# Designing a minibinder against a bacterial response regulator

The site on this bacterial response regulator posed a mixed chemical problem. A binder had to cover the target's hydrophobic leucine, isoleucine, phenylalanine and methionine side chains while accommodating polar and charged neighbours, which are costly to bury without a partner. Every structure and outcome described here was computed, not measured.

Target sequence: MAVGDFMKASSKKTKRVSHPSKPTKTKILVIDDDSAVAEMLRNYLGGKRCFVVLSASTGGEGIQQAIEQMPDLILINTRLSDMNGLDVHEHLKQNSGTRAIPVIYISSFSSLRIIEQATKQGAKGFFMKPFTLSNIYTKMASVLQMSQPVH

Starting binder: SLAEAYENGHFEEEARRVIDELFAAFHELEAKHPGTELIKELDQAVVDFILITQDPDAPIEDVLAKQERAQSLIAELNQ

Backbone model:
Amino acid sequence: MAVGDFMKASSKKTKRVSHPSKPTKTKILVIDDDSAVAEMLRNYLGGKRCFVVLSASTGGEGIQQAIEQMPDLILINTRLSDMNGLDVHEHLKQNSGTRAIPVIYISSFSSLRIIEQATKQGAKGFFMKPFTLSNIYTKMASVLQMSQPVH
Amino acid sequence: SLAEAYENGHFEEEARRVIDELFAAFHELEAKHPGTELIKELDQAVVDFILITQDPDAPIEDVLAKQERAQSLIAELNQ
């Protein structure tokens, strides 16, 4: 009798989508000489989503971290100890690696010229202190095209 | 109007249009009245309006009051 050829293990191609845990944590950089904003944001996001909150206490540090870490969004205080926060944004726009990163401003004061300049630079939002974390988060989620937070 | 746009779901579009008009008016009047107290009041009034349009919890009545404040100052500066 001829030997049957049945040693072929039929591979079940169950191509179930592999969903390896991507390094998909969303990086938020906060540039503010007061660490309170970054800490409040970390606490707010701690159980809601996969976020990483980075902080920089100066504009120069913020620029360096934006280049090195490539955050998905940057919150910038308009007033920093070493430079104007609007100049930080302008610097980031000059670098091809960082120019597309969306920026939202936070500030303790404002004038029409500050808001107009921020708008012309392409800022995605402008918030006065004190602000609610839910309002800033809603704006961040919209800019990042994410679902609203669950819970 | 903003009130009508709010009711028909076009608030953001109309708010942006009003903001652009307020920017233009401010720049024209600042050139005529540099450094005056009234122009400083208009500056703050336009800022207040812009910020309240971004507040999803702000009652429409308060948004309209901020708009009226800015327009009243524009009218005063134009006399």

The 79-residue binder met the site mainly with its second and third helices. Below, residues numbered above 100 belong to the target, and all others to the binder. Each trial was built on, and compared with, the best design so far, and its mutations were kept only if it ranked higher.

## 1. Phe23 to Ile, Asp43 to Asn

In helix 2, Phe23 lay against the target's Leu112 and Glu116, while Asp43 in helix 3 hydrogen-bonded to the Leu112 backbone. The variant ranked lower and had no reliable pose. Losing the broad aromatic ring may have mattered, but the two effects could not be separated.

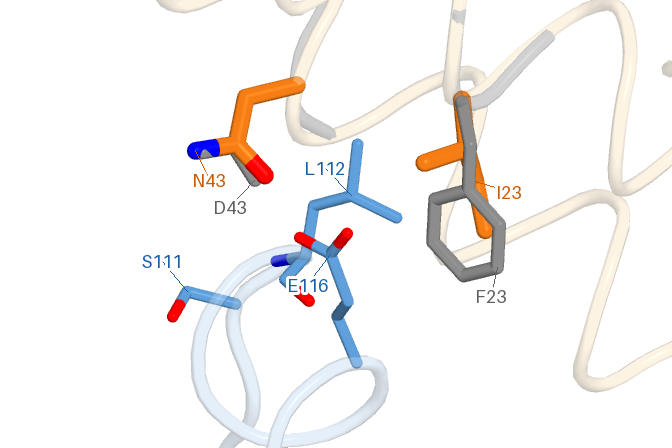
Phe23 to Ile and Asp43 to Asn on the earlier pose, with old side chains gray, new ones orange, and target Ser111, Leu112 and Glu116 blue. Throughout, dashed lines are the polar contacts of just the one model drawn; only those that persist from model to model count as bonds in the text.

## 2. Ile50 to Phe, Leu51 to Tyr

On helix 3, Ile50 touched the target's Ile115, and Leu51 touched Phe126 and Met128. The ranking was essentially unchanged. In a shifted pose, Phe50 also reached Phe126, while Tyr51 added Phe127 and a hydrogen bond to Ser110. Extra contacts alone brought no predicted advantage.

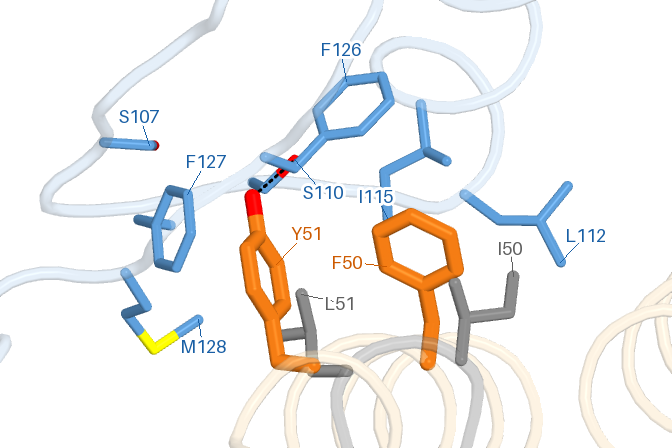
Ile50 to Phe and Leu51 to Tyr near target Ser110, Ile115, Phe126 and Met128.

## 3. Phe26 to Tyr

Phe26, in helix 2, rested on the target's Leu112. The modelled interface neither improved nor deteriorated. Tyrosine kept the contact, presumably through its similar ring, although the binder's Glu30 lost its salt bridge to Arg113.

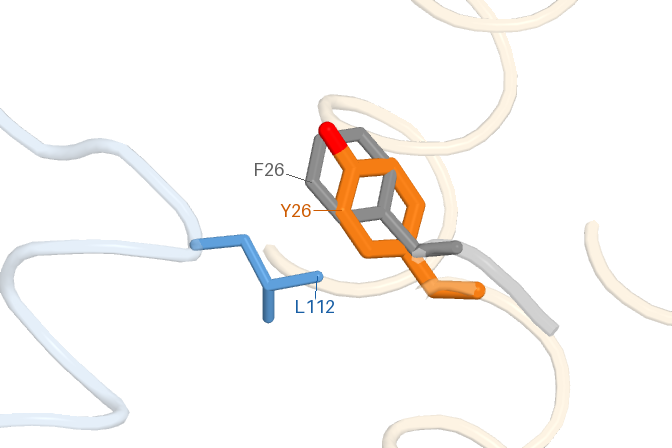
Phe26 to Tyr beside target Leu112.

## 4. Asp43 to Ser

Asp43 accepted a hydrogen bond from the target's Leu112 backbone. The mutation was expected to enhance affinity and was carried forward. Serine only grazed Leu112, but Glu12 gained a salt bridge to Lys139, and Phe23 reached Thr119. The benefit may have come from these distant adjustments, since the local contacts did not explain it.

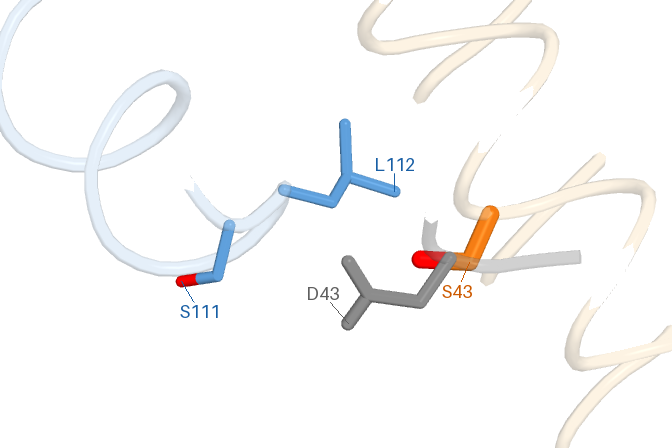
Asp43 to Ser near target Ser111 and Leu112.

## 5. Phe26 to Ala

The ring of Phe26 contacted the target's Leu112. With alanine, the design ranked far lower, and no dependable complex was predicted. A lone methyl group probably left a gap beside the leucine.

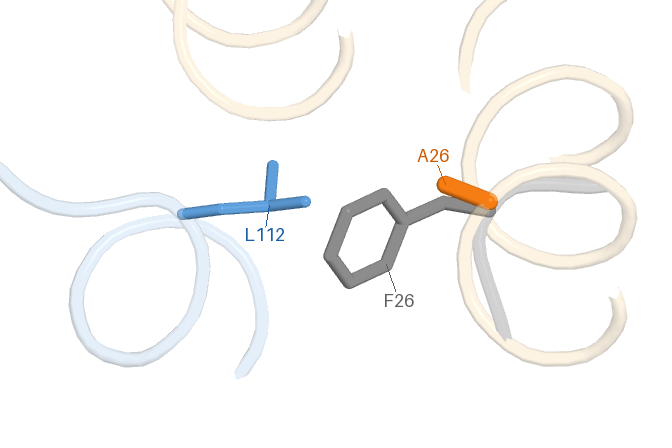
Phe26 to Ala on the earlier pose, with target Leu112.

## 6. Phe23 to Leu, Phe26 to Ala, Ile50 to Asn

Phe23 met the target's Leu112, Glu116 and Thr119, Phe26 met Leu112, and Ile50 met Ile115. The modelled interface deteriorated sharply, leaving the binder's placement uncertain. Ala26 alone had done likewise, so little could be learned about the other two mutations.

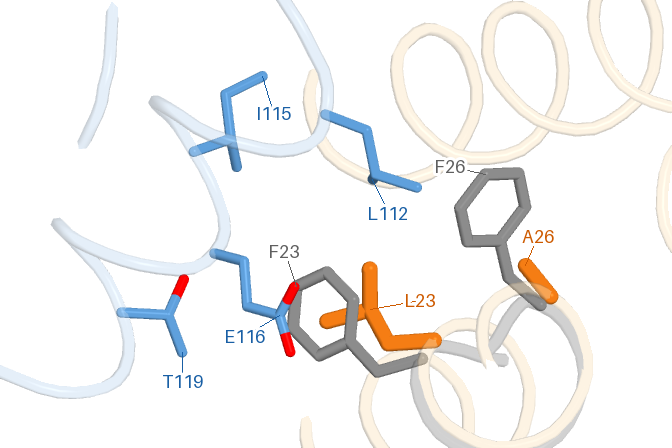
Phe23 to Leu and Phe26 to Ala on the earlier pose, with target Leu112, Ile115, Glu116 and Thr119.

## 7. His27 to Asn

His27, in helix 2, leaned on the target's Glu116 and hydrogen-bonded to it. The mutation was expected to reduce affinity greatly, and no credible pose emerged. Asparagine can also donate hydrogen bonds, but it likely lacked the reach and packing surface of the imidazole ring.

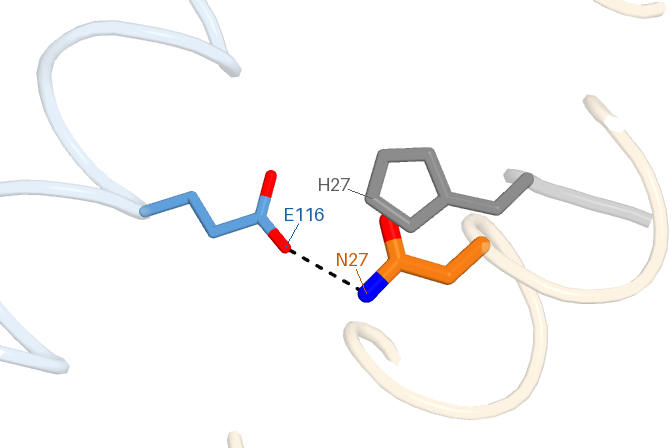
His27 to Asn beside target Glu116.

## 8. Phe26 to Tyr

Phe26 still touched the target's Leu112, now in a binder carrying Ser43. This time tyrosine ranked lower. The pose shifted, and Tyr26 had no consistent partner. Its hydroxyl was perhaps harder to accommodate in this background, a reminder that a mutation's effect can depend on the rest of the sequence.

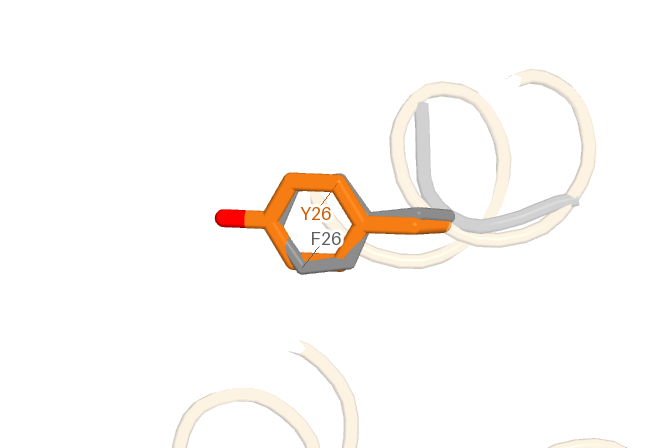
Phe26 to Tyr, with the old binder laid onto the new pose and no target residue close enough to draw.

## 9. His27 to Val, Ile50 to Val, Gln54 to Glu

His27 bonded to the target's Glu116, Ile50 touched Ile115, and Gln54 in helix 3 hydrogen-bonded to the Phe126 backbone. The modelled interface deteriorated. The binder docked differently, with Val27 on Phe109, Val50 still on Ile115, and Glu54 near the similarly charged Glu116. Lost hydrogen bonds and repulsion were plausible causes, though neither was isolated.

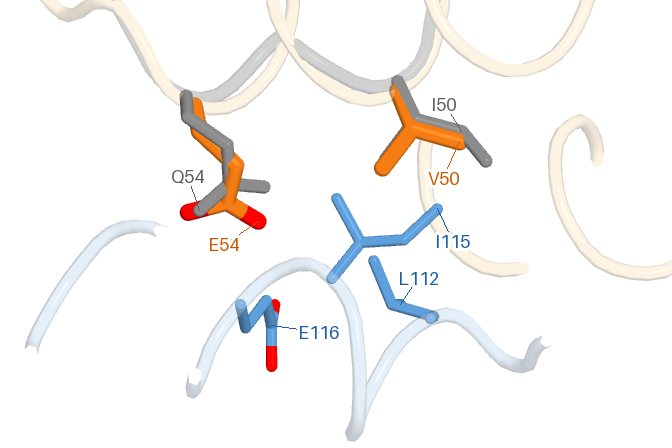
Gln54 to Glu and Ile50 to Val near target Leu112, Ile115 and Glu116, with the old binder laid onto the new pose.

## 10. His27 to Asn, Ile60 to Phe

His27 paired with the target's Glu116, whereas Ile60 in helix 4 made no lasting target contact. This variant ranked far lower and could not be placed reliably. Given trial 7, Asn27 was probably enough to account for the result.

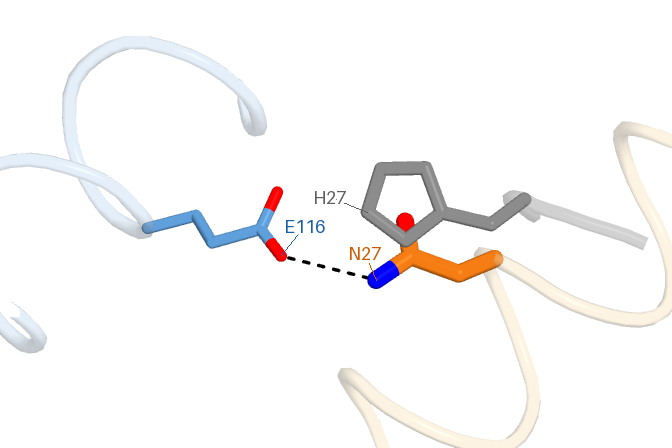
His27 to Asn with target Glu116.

## 11. Leu51 to Ser

Leu51 sat among the target's Ile115, Phe126 and Met128. Serine was expected to reduce affinity. It merely brushed Met128, and although Phe23 gained contact with Ile115, the small polar side chain apparently left this hydrophobic patch poorly covered.

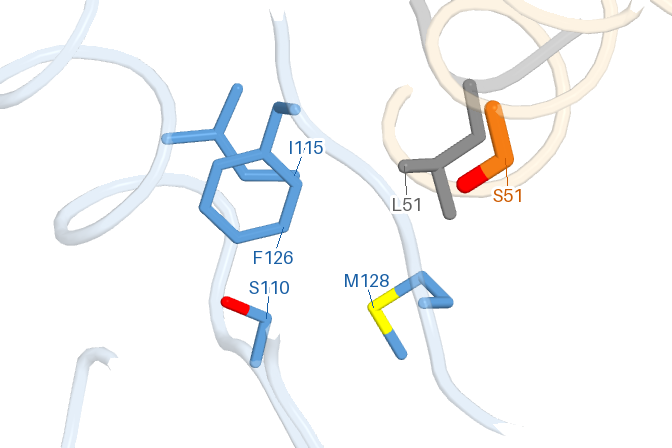
Leu51 to Ser near target Ser110, Ile115, Phe126 and Met128.

## 12. Leu51 to Pro

Leu51 bridged Ile115 on a target helix and Phe126 and Met128 on a strand. The modelled interface deteriorated severely, with no trustworthy pose. Proline lacks a backbone amide hydrogen, so it may have distorted helix 3 as well as removing leucine's packing.

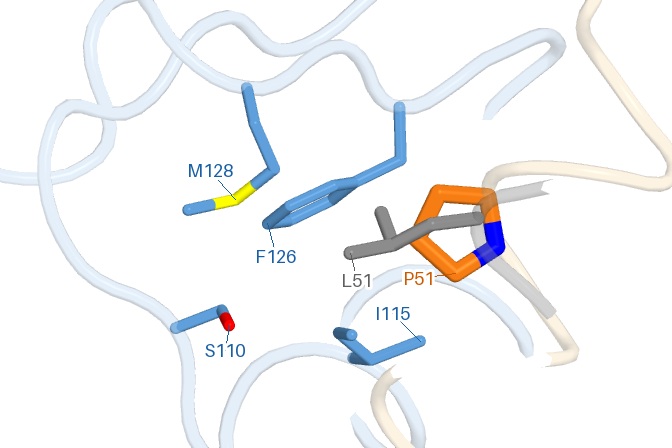
Leu51 to Pro near target Ser110, Ile115, Phe126 and Met128.

## 13. Phe23 to Ile, Leu51 to His

Phe23 covered the target's Leu112, Glu116 and Thr119, and Leu51 covered Ile115, Phe126 and Met128. The pair ranked lower. Ile23 no longer reached Thr119, and His51 lost Ile115 while hydrogen-bonding to Ser110. The new bond seemingly did not repay the combined loss of packing.

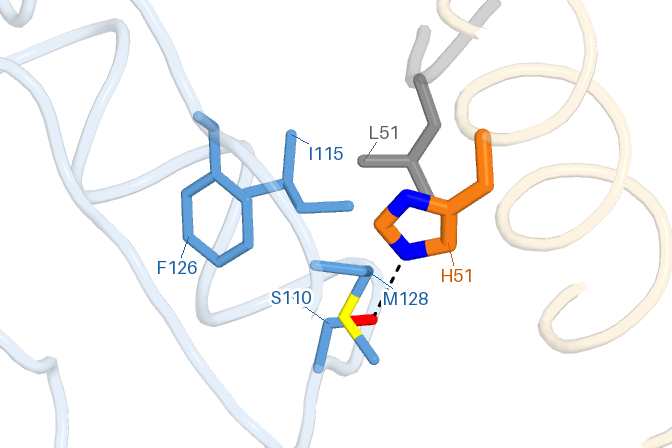
Leu51 to His near target Ser110, Ile115, Phe126 and Met128.

## 14. Phe23 to Asn, Pro56 to Lys

Phe23 spanned the target's Leu112, Glu116 and Thr119, while Pro56, in a loop, touched Asn135 and Thr138. A large reduction in affinity was expected, and the pose was unresolved. A polar amide beside Leu112 or a positive charge in the loop could have been responsible.

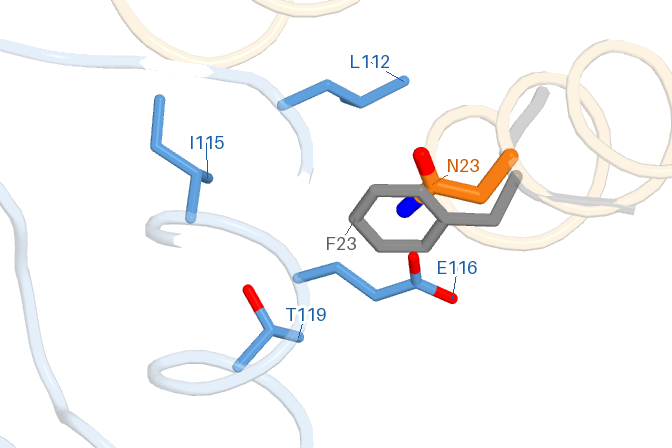
Phe23 to Asn on the earlier pose, with target Leu112, Ile115, Glu116 and Thr119.

## 15. Asp55 to Asn, Pro56 to Ala

In that loop, Asp55 hydrogen-bonded to the target's Asn135, and Pro56 lay against Asn135 and Thr138. The modelled interface improved, and both mutations were kept. Asn55 preserved the bond, and the Ala56 backbone formed another to Asn135. Replacing proline frees a backbone NH, which may have helped, as may the removal of a charge.

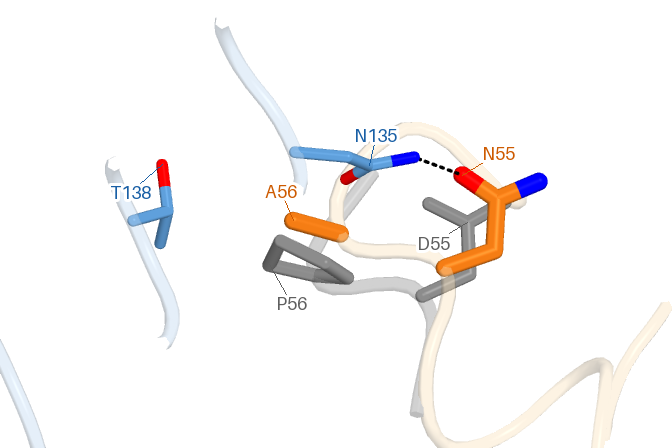
Asp55 to Asn and Pro56 to Ala near target Asn135 and Thr138.

## 16. Asp20 to Leu, Ser43 to Glu, Val47 to Ile

Asp20 in helix 2 had no regular target partner, Ser43 grazed Leu112, and Val47 in helix 3 touched Ser111, Leu112 and Ile115. The variant ranked higher and became the best design so far. Leu20 brushed Thr119, Glu43 settled against Leu112, and Ile47 kept valine's partners. Phe23 gained Ile115 as Leu51 lost it. Longer side chains plausibly enclosed the target helix more fully, but no single mutation could be credited.

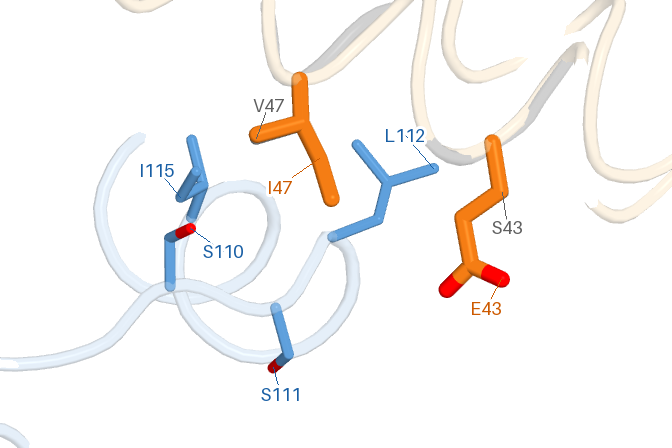
Val47 to Ile and Ser43 to Glu near target Ser110, Ser111, Leu112 and Ile115.

## 17. Glu43 to Ile, Ile47 to Tyr, Leu51 to Lys

Glu43 contacted the target's Leu112, Ile47 met Ser111, Leu112 and Ile115, and Leu51 met Phe126 and Met128. The design ranked far lower. In a shifted pose, Ile43 kept Leu112, Tyr47 exchanged Ser111 for Met128, Lys51 lost Phe126, and Asn55 lost its bond to Asn135. Added bulk and charge probably fitted this hydrophobic surface poorly.

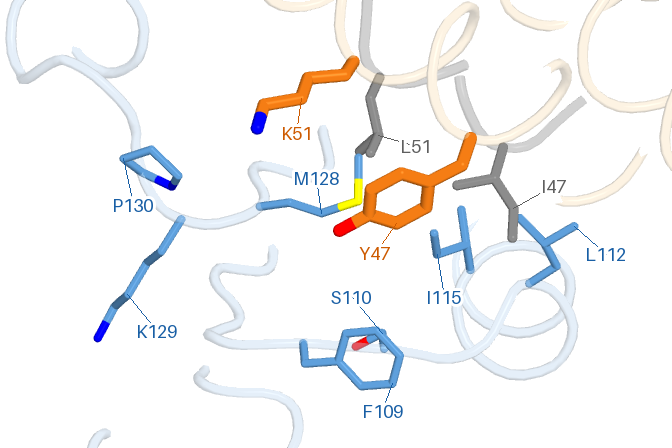
Ile47 to Tyr and Leu51 to Lys near target residues including Leu112, Ile115 and Met128.

## 18. Glu12 to Gly, Arg16 to Ile, Phe26 to Leu

Along helix 2, Glu12 formed a salt bridge with the target's Lys139, Arg16 hydrogen-bonded to the Thr119 backbone, and Phe26 touched Leu112. The mutations were expected to reduce affinity substantially. Leu26 retained Leu112, but both polar links vanished, and Ile47 lost Ser111 and Ile115. The missing links, smaller side chain and helix-weakening glycine could all have contributed.

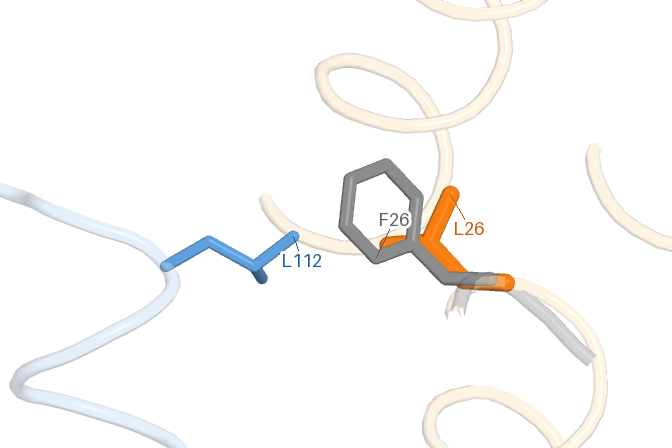
Phe26 to Leu beside target Leu112.

## What this target wants from a binder

The best design overall came from trial 16 and ranked far higher than the start, with a confidently predicted interface. Its net mutations were Asp20 to Leu, Asp43 to Glu (by way of Ser), Val47 to Ile, Asp55 to Asn and Pro56 to Ala.

Final binder: SLAEAYENGHFEEEARRVILELFAAFHELEAKHPGTELIKELEQAVIDFILITQNADAPIEDVLAKQERAQSLIAELNQ

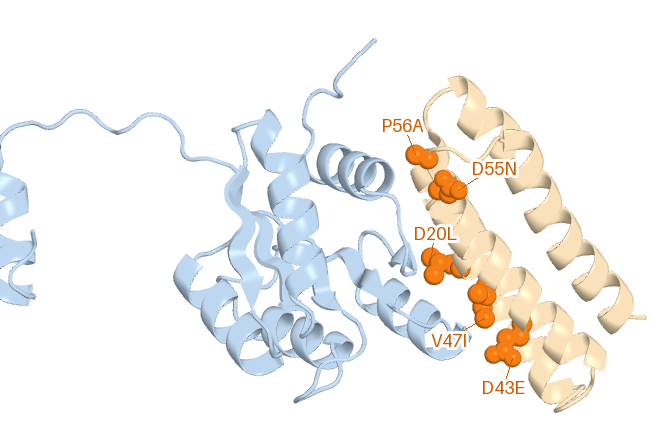
The final complex, with the target pale blue, the binder pale orange, and side chains that differ from the start as orange spheres.

The predictions favored a hydrophobic centre: Phe23 and Phe26 over the target's Leu112, aliphatic Val46, Ile47 and Ile50 around Leu112 and Ile115, and Leu51 on Phe126 and Met128. Position 43 accepted serine or, alongside other mutations, glutamate.

Around that centre, they favored matched polar partners: His27 with the target's Glu116, Glu12 with Lys139, Arg16 and Gln54 with the backbones of Thr119 and Phe126 respectively, and Asn55 and the Ala56 backbone with Asn135. Of these, only His27 was tested alone.

The predictions most clearly disfavored alanine at binder position 26, asparagine at 27, and serine or proline at 51. Combined mutations also argued, less directly, against replacing Phe23, placing a charge at 51 or 54, or stripping the polar links from helix 2.